# Mutating a minibinder against shikimate kinase

The target is shikimate kinase from Lentisphaerota; the sequence shown may be one domain of it.

Target sequence: MSIQNIVLIGMPGSGKSVLGKLLSSRLGKVFVDTDALVEAAAGLSIAAIFAEHGEAEFRRLESLQVQHCSERQGLVIATGGGIVLDPGNVTLLKKHGRLYYLQRELNLLARQGRPLSCSAAALMELFERRAPLYLKAADCLVDNNADIETALQQIMDDYRENTADQWPQS

Starting binder sequence: MKEVSDEEFDKAFDEFMKEILELMRQGKLDADEAKERFEEFFRENYNPNAEEFKKFLIENFDEILVEFFEIFSQ

Modelled complex:
């Protein structure tokens, strides 16, 4: 459908917000960010929701915003890094959307092949555990290790190719 | 700016993370104040091999901090 949503998934720092805003401008779509929607609904930052109310409450609010987005069309949706932890979120987002996994290497968390600290090691392990979930959820893999315009063009090409049946043929 | 070794940085950062997350859990530090503390930490514990890690954390602060809560909230 020509009004199909573009959904960006991936780890923190993969470029979801920057690419999402560029895509929305280039394609005439509305940009939304599920983390921002959760913050607006709660009246708190994401970090404060986690600290004061815990992960379970954050995930509940996150799923509610996913449900609201999934009922709309014509969006570019930047999602939080943990959106794929609930398969229900993925199912809902695919209803009117195509999911793009933004891949970016996190070598910056390591020093000569080892993590900088125990905290960095734990973060790297979390990212490694999530990669299979992103791969399983994705309709399209996008390499964002070069420049941002290359990744943008990859998404635009894939989107136009996979919605061609919705466009008038000349 | 005080330059520290890799080992000094690693130990200091892990202790810092534990303190910041606990202060936030107790409601004694909000997210904006926590970000200022991270910036101060990196100034007080300069390590050239951690500069990209610093940029990554600061540029993606709220999302990364949430990941740390997820990891260390037991």
């Amino acid at each position: 459908m020509s009004i199909q949503n573009i959904v960006l998934i991936g780890m923190p720092g993969s470029g979801k917000s920057v690419l999402g805003k560029l895509l929305s401008s280039r394609l005439g779509k509305v940009f939304v960010d599920t983390d921002a929607l959760v913050e607006a609904a709660a009246g708190l930052s994401i970090a404060a929701i986690f600290a004061e109310h815990g992960e379970a409450e954050f995930r509940r609010l996150e799923s509610l915003q996913v449900q609201h987005c999934s009922e709309r069309q014509g969006l570019v949706i930047a999602t939080g890094g943990g959106i794929v932890l609930d398969p229900g979120n993925v199912t809902l987002l695919k209803k009117h959307g195509r999911l793009y996994y933004l891949q970016r290497e996190l070598n910056l968390l390591a020093r000569q092949g080892r993590p900088l600290s125990c905290s960095a090691a734990a973060l790297m392990e979390l990212f490694e555990r999530r990669a299979p979930l992103y791969l399983k959820a994705a309709d399209c893999l996008v390499d964002n290790n070069a420049d941002i315009e290359t990744a943008l063009q990859q998404i635009m090409d894939d989107y136009r190719e996979n919605t061609a049946d919705q466009w008038p043929q000349s | 700016m005080k330059e520290v070794s890799d080992e000094e940085f690693d130990k200091a950062f892990d202790e810092f993370m534990k303190e910041i997350l606990e202060l936030m859990r107790q409601g004694k530090l909000d997210a904006d104040e926590a970000k200022e503390r991270f910036e101060e930490f990196f100034r007080e514990n300069y390590n050239p091999n951690a500069e990209e890690f610093k940029k990554f954390l600061i540029e993606n602060f709220d999302e990364i901090l949430v990941e740390f809560f997820e990891i260390f909230s037991q």

Both the structures and the effects on binding described here are computed, not measured: each verdict reflects how a structure prediction model scored the interface.

## Step 1: M17L

The mutation M17L, made in the starting sequence, is predicted to be affinity-enhancing. Position 17 lies on the binder's first helix, at the margin of the interface. Met17 only grazes the target's Ser119, and Leu17 does the same. One hydrophobic side chain replaces another of similar size, and the contacts do not explain the gain. Leu17 is carried forward into the parent sequence.

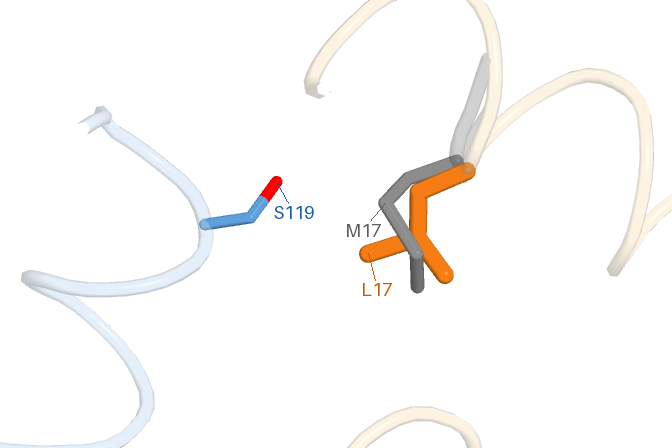
Close-up of M17L, with the old side chain in gray, the new one in orange and the target's Ser119 in blue. Here and below, any dashes link polar atoms that lie close in one sampled model; the description keeps to bonds found in a majority of the models.

## Step 2: D10N + E67D

Two mutations are added to the parent sequence together, D10N on helix 1 and E67D on helix 3. Of the two binders, the variant is the predicted better one. Asp10 forms a salt bridge with the target's Arg111 and packs against Leu116 and Ser117. Asn10 gives up that charge pairing; its side chain instead hydrogen-bonds to the backbone of the target's Pro115, and it still packs on Ser117. At position 67, the shorter Asp keeps the salt bridge to the target's Arg130 and the packing on Leu123 and Leu126, but leaves Pro12. The amide at position 10 may suit the exposed backbone there, though this step cannot say which mutation helps. Both stay in the parent sequence.

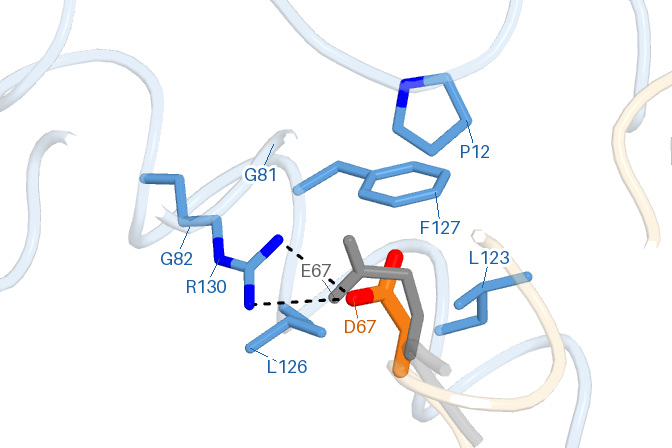
Close-up of E67D, with the target's Pro12, Gly81, Gly82, Leu123, Leu126, Phe127 and Arg130.

## Step 3: F9W

With F9W, the binder should, by prediction, bind the target about as avidly as the parent sequence. Position 9 is on helix 1, and neither Phe9 nor Trp9 makes a lasting contact with the target. Exchanging one large aromatic ring for another probably matters little where there is nothing to press against. The parent sequence keeps Phe9.

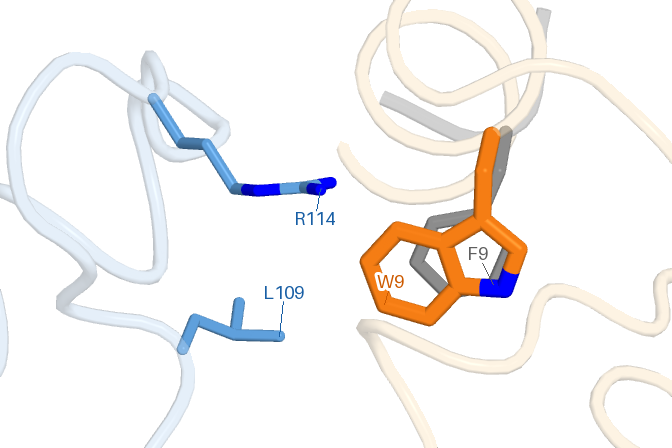
Close-up of F9W, with the target's Leu109 and Arg114, the residues drawn nearby.

## Step 4: F9M + M24A + I71V

Once F9M, M24A and I71V are in the sequence together, affinity is expected to be much lower. Residue 9 touches nothing on the target before or after. On helix 1, Met24 packs against the target's Ala47, and Ala24 is too short to keep that contact. On helix 3, Ile71 packs on the target's Ala122, Leu123 and Leu126, while Val71 loses Leu123. The likely cause is lost hydrophobic bulk, but the three mutations cannot be separated. The parent sequence is unchanged.

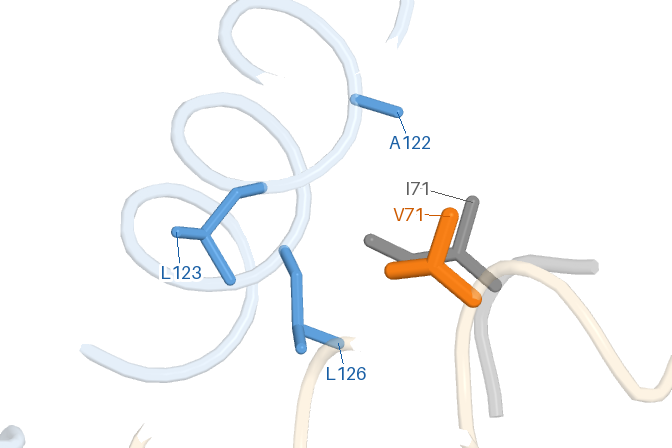
Close-up of I71V, with the target's Ala122, Leu123 and Leu126.

## Step 5: D67E

This mutation puts Glu back at position 67 while leaving Asn10 and Leu17 in place. The complex it forms is predicted to be looser than with the parent sequence. Glu67 keeps the salt bridge to the target's Arg130 and the packing on Leu123 and Leu126, so its own contacts do not account for the loss. Elsewhere, the binder's Asp6 loses its salt bridge to the target's Arg114, and Asn60 no longer packs on Pro12. Since only residue 67 changes, the comparison does support the shorter acid here. Asp67 remains in the parent sequence.

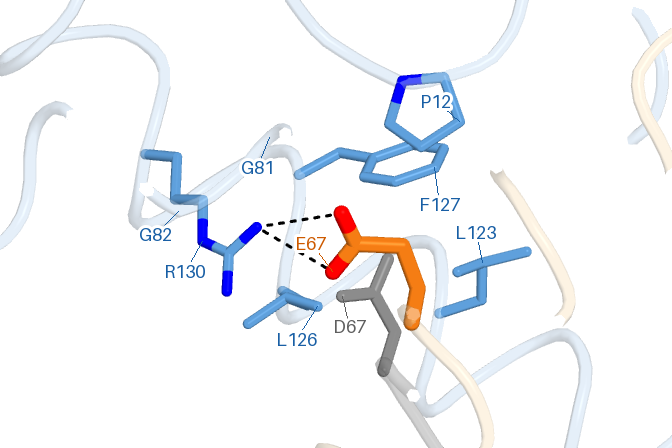
Close-up of D67E, with the target's Pro12, Gly81, Gly82, Leu123, Leu126, Phe127 and Arg130.

## Step 6: F13Y + M24L + V66R

The variant with F13Y, M24L and V66R is predicted to be strongly affinity-lowering. On helix 1, Phe13 packs on the target's Ser119, whereas Tyr13 makes only light contact with Ser117 and Ser119. Leu24 leaves the target's Ala47 and lightly meets Ala51. On helix 3, Val66 packs on the target's Ile46 and Phe50; Arg66 keeps both, adds Phe58 and forms a salt bridge with Asp35. That new charge pairing evidently does not rescue the combination, perhaps because packing is weakened on helix 1. No single mutation can be blamed, and the parent sequence stands.

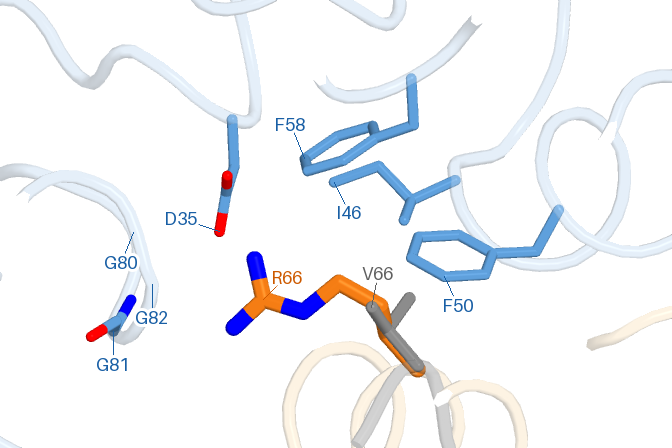
Close-up of V66R, with the target's Asp35, Ile46, Phe50, Phe58, Gly80, Gly81 and Gly82.

## Step 7: E70P

Of the parent sequence and the E70P variant, the better predicted binder is the parent, by a wide margin. Glu70 sits on helix 3 and forms salt bridges with the target's Arg59 and Arg130, even though the target's Glu55, of like charge, is close by. Pro70 retains only packing against Glu55. The loss is most simply read as that of a negative charge facing two arginines. Glu70 stays.

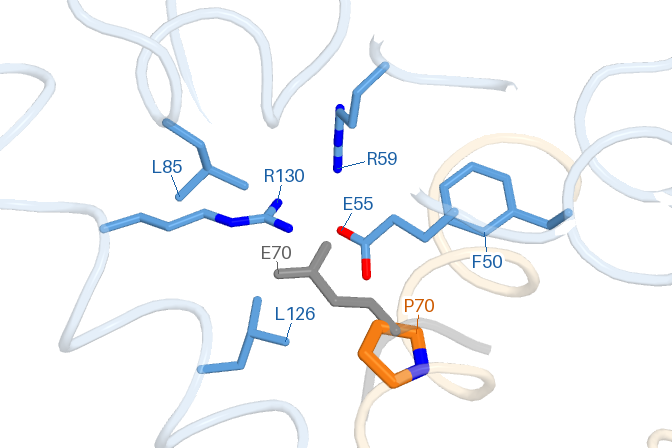
Close-up of E70P, with the target's Phe50, Glu55, Arg59, Leu85, Leu126 and Arg130.

## Step 8: F53T

The binder with F53T should, on the computed ranking, bind the target less avidly than the parent sequence. Phe53, on helix 3, packs against the target's Ala120. Thr53 does not reach it and makes only slight contact with Leu108 and Leu109. A small, partly polar side chain probably covers this greasy surface poorly. The parent sequence keeps Phe53.

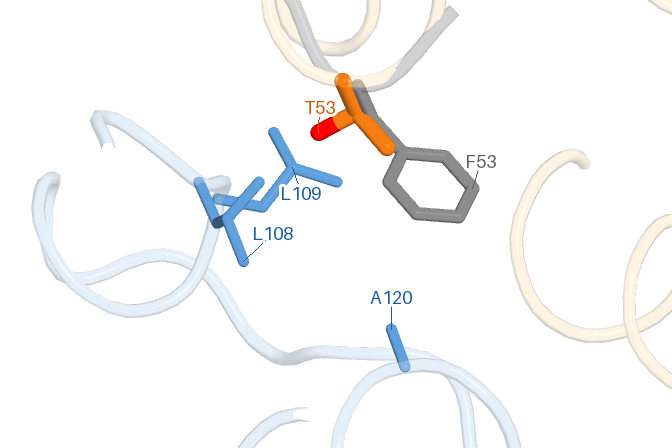
Close-up of F53T, with the target's Leu108, Leu109 and Ala120.

## Step 9: N49S + E52P + V66N

Once N49S, E52P and V66N are in the sequence, affinity is predicted to be higher. All three lie on helix 3. Asn49 packs on the target's Arg114; Ser49 does too, and its backbone also hydrogen-bonds with the backbone of the target's Ala110. Glu52 only skims Asn107 and Leu108, while Pro52 packs on Leu108, Leu109 and Ala110. Val66 packs on the target's Ile46 and Phe50; Asn66 keeps Ile46, and its side chain hydrogen-bonds to the backbone of Ala47. Replacing a charged residue with a hydrophobic one beside the target's leucines may contribute, but the gain belongs to the set. All three mutations enter the parent sequence.

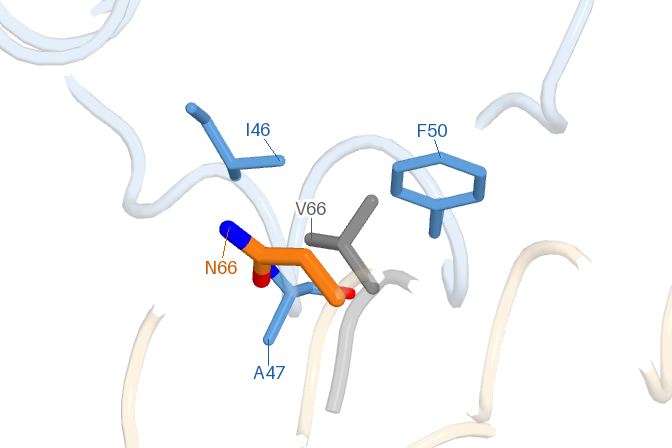
Close-up of V66N, with the target's Ile46, Ala47 and Phe50.

## Step 10: D14W

The complex formed with the D14W binder is likely, by prediction, much looser than with the parent sequence. Asp14, on helix 1, is richly engaged: its side chain hydrogen-bonds to the target's Ser117 and Ser119 and to the backbone of Cys118 and Ser119, and it packs on Ser117 and Cys118. Trp14 cannot be placed reliably in the model, so its contacts are not worth reading. A bulky ring is probably a poor substitute for a small acid at such a polar spot. Asp14 stays.

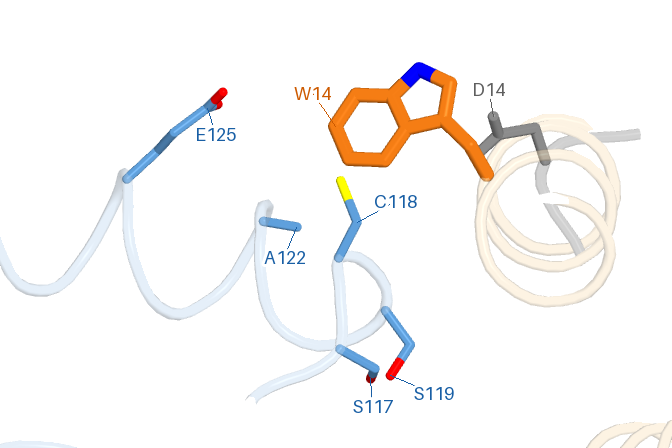
Close-up of D14W, with the target's Ser117, Cys118, Ser119, Ala122 and Glu125.

## Step 11: D14E

The D14E variant, which retains the negative charge, is predicted to be strongly affinity-lowering. Glu14 preserves the hydrogen bonds of Asp14 to the target's Ser117, Cys118 and Ser119, and even packs on Ser119 as well. Its own contacts therefore do not reveal the problem. The extra length of Glu may be hard to accommodate, which would also fit the result with the larger Trp. The parent sequence keeps Asp14.

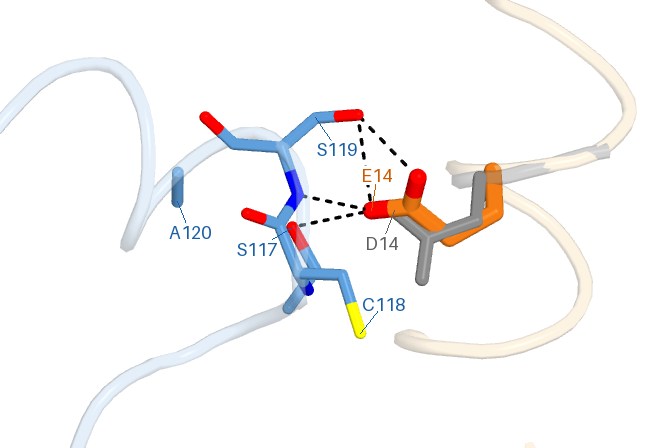
Close-up of D14E, with the target's Ser117, Cys118, Ser119 and Ala120.

## Step 12: S49A + E63V + Q74Y

Of the parent sequence and the variant with S49A, E63V and Q74Y, the parent is the better binder by a wide predicted margin. Ser49 has its backbone hydrogen bond with the target's Ala110 and packs on Arg114; Ala49 holds neither. Further along helix 3, Glu63 forms a salt bridge with the target's Lys16 and packs on Pro12, and Val63 keeps only the packing. In the tail, Gln74 hydrogen-bonds to the target's Glu55, but Tyr74 finds no steady partner. Polar and charged contacts are lost at all three sites, a likely joint cause that cannot be divided among them. None of the three is carried forward.

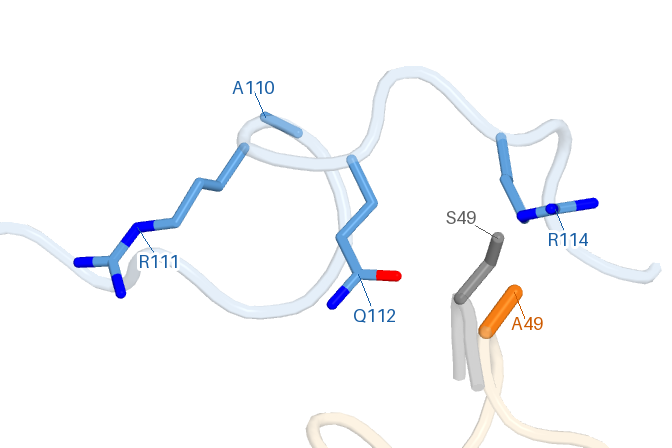
Close-up of S49A, with the target's Ala110, Arg111, Gln112 and Arg114.

## Step 13: F53Y + L65V

The binder with F53Y and L65V should, as modelled, bind the target far less avidly than the parent sequence. In this parent, Phe53 packs on the target's Ala120 and shares a backbone hydrogen bond with Leu108. Tyr53 loses the latter, yet packs on Leu109, Leu116 and Ala120 and hydrogen-bonds to Ser119. Val65, also on helix 3, has a weaker hold on the target's Ala47 than the larger Leu65. More contacts at position 53 do not bring a better prediction, and the pair leaves open which mutation does the harm. Phe53 and Leu65 remain.

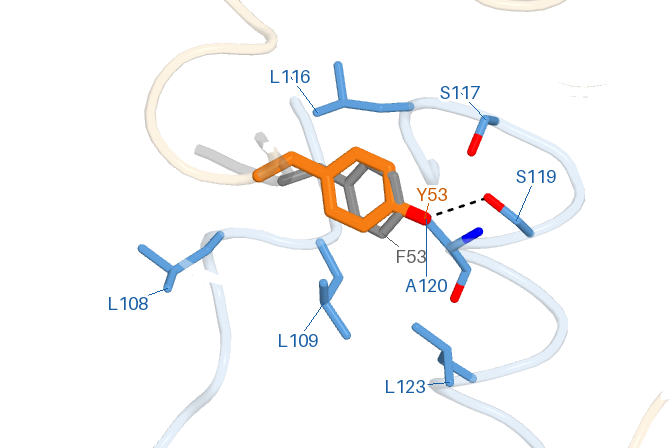
Close-up of F53Y, with the target's Leu108, Leu109, Leu116, Ser117, Ser119, Ala120 and Leu123.

## Step 14: F53M

Once F53M is in the sequence, affinity is predicted to be much lower. Met53 packs on the target's Leu109 and Leu116 but gives up Ala120 and the backbone hydrogen bond with Leu108. Met is hydrophobic, so greasiness alone is apparently not enough; the flat aromatic ring of Phe may be what suits this surface. Phe53 stays in the parent sequence.

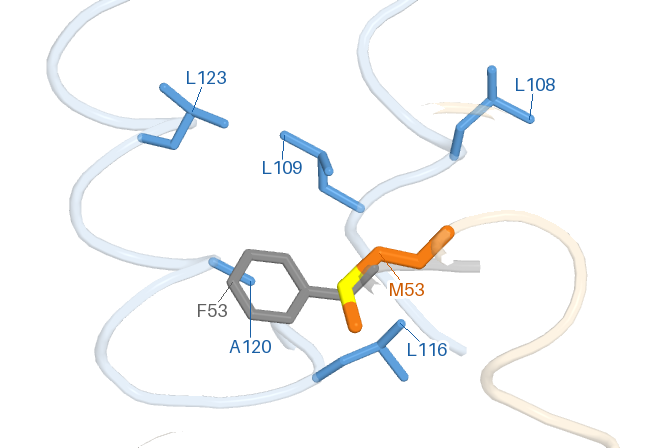
Close-up of F53M, with the target's Leu108, Leu109, Leu116, Ala120 and Leu123.

## Step 15: L17Y

The complex with the L17Y binder is likely much looser, by prediction, than with the parent sequence. Leu17 only brushes the target's Ser119, and the model gives no dependable placement for Tyr17. A larger side chain with a polar hydroxyl may be unwelcome at this margin, but the contacts cannot confirm it. Leu17 stays.

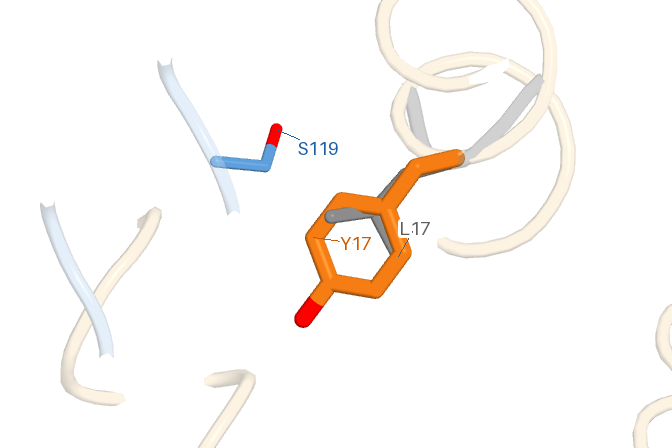
Close-up of L17Y, laid onto the pose of the earlier design, with the target's Ser119.

## Step 16: K54A

The K54A variant is predicted to be affinity-preserving. Lys54 is on helix 3 but has no steady contact with the target, and neither does Ala54. The binder's Asn10 loses a hydrogen bond to the target's Arg114, with no visible cost. Removing a side chain that does not touch the target plausibly changes little. The parent sequence keeps Lys54.

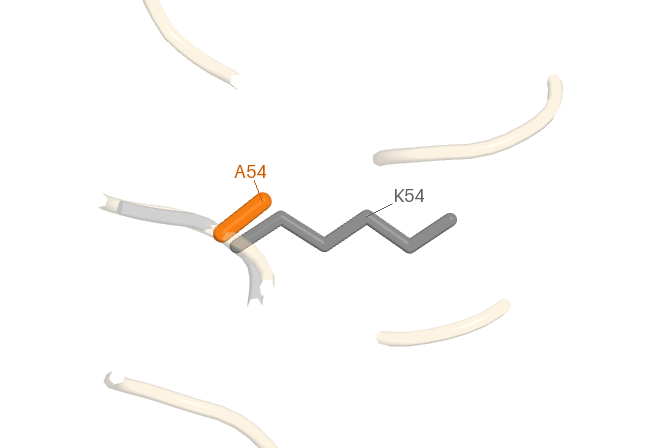
Close-up of K54A, where no target residue is close enough to be drawn.

## The final design

The best design is the parent sequence from step 9, carrying D10N, M17L, N49S, E52P, V66N and E67D. It is predicted to bind far better than the starting sequence.

Final binder sequence: MKEVSDEEFNKAFDEFLKEILELMRQGKLDADEAKERFEEFFRENYNPSAEPFKKFLIENFDEILNDFFEIFSQ

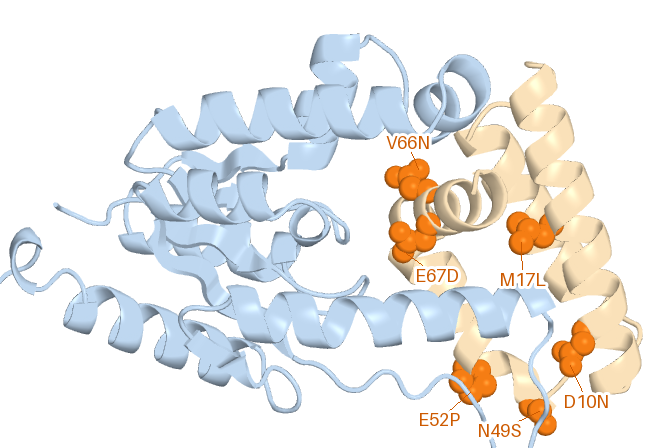
The whole final complex, with the target in pale blue, the binder in pale orange and the side chains that differ from the start as orange spheres.

## What this target wants from a binder

The predictions favor acids facing the target's basic residues. Glu70 meets Arg59 and Arg130, and replacing it with Pro is costly. Asp67 meets Arg130 and outranks Glu. Asp6 and Glu63 pair with arginines and Lys16 respectively, but Asp6 was never mutated and Glu63 only in a group.

At position 14, beside the target's Ser117 to Ser119, they favor Asp specifically: neither Glu nor Trp will do. At position 53, against Ala120, they favor Phe over Thr and Met, and probably over Tyr, which was tried only alongside L65V. Ile71 and Leu65 appear to want their full hydrophobic bulk, again from grouped mutations. Phe56, Ile64 and Phe68 also line the hydrophobic surface, though none was varied.

Leu is favored at position 17, where Tyr is best avoided. Asn10, Ser49, Pro52 and Asn66 belong to winning combinations, so their separate worth is unknown. Pro52 lies near the start of helix 3, and its acceptance there does not extend to position 70. Positions 9 and 54, away from the target, offer little to gain from the changes tried singly. Finally, an added contact is no guarantee: Glu14 and Tyr53 both gain packing in variants that are predicted to bind far worse.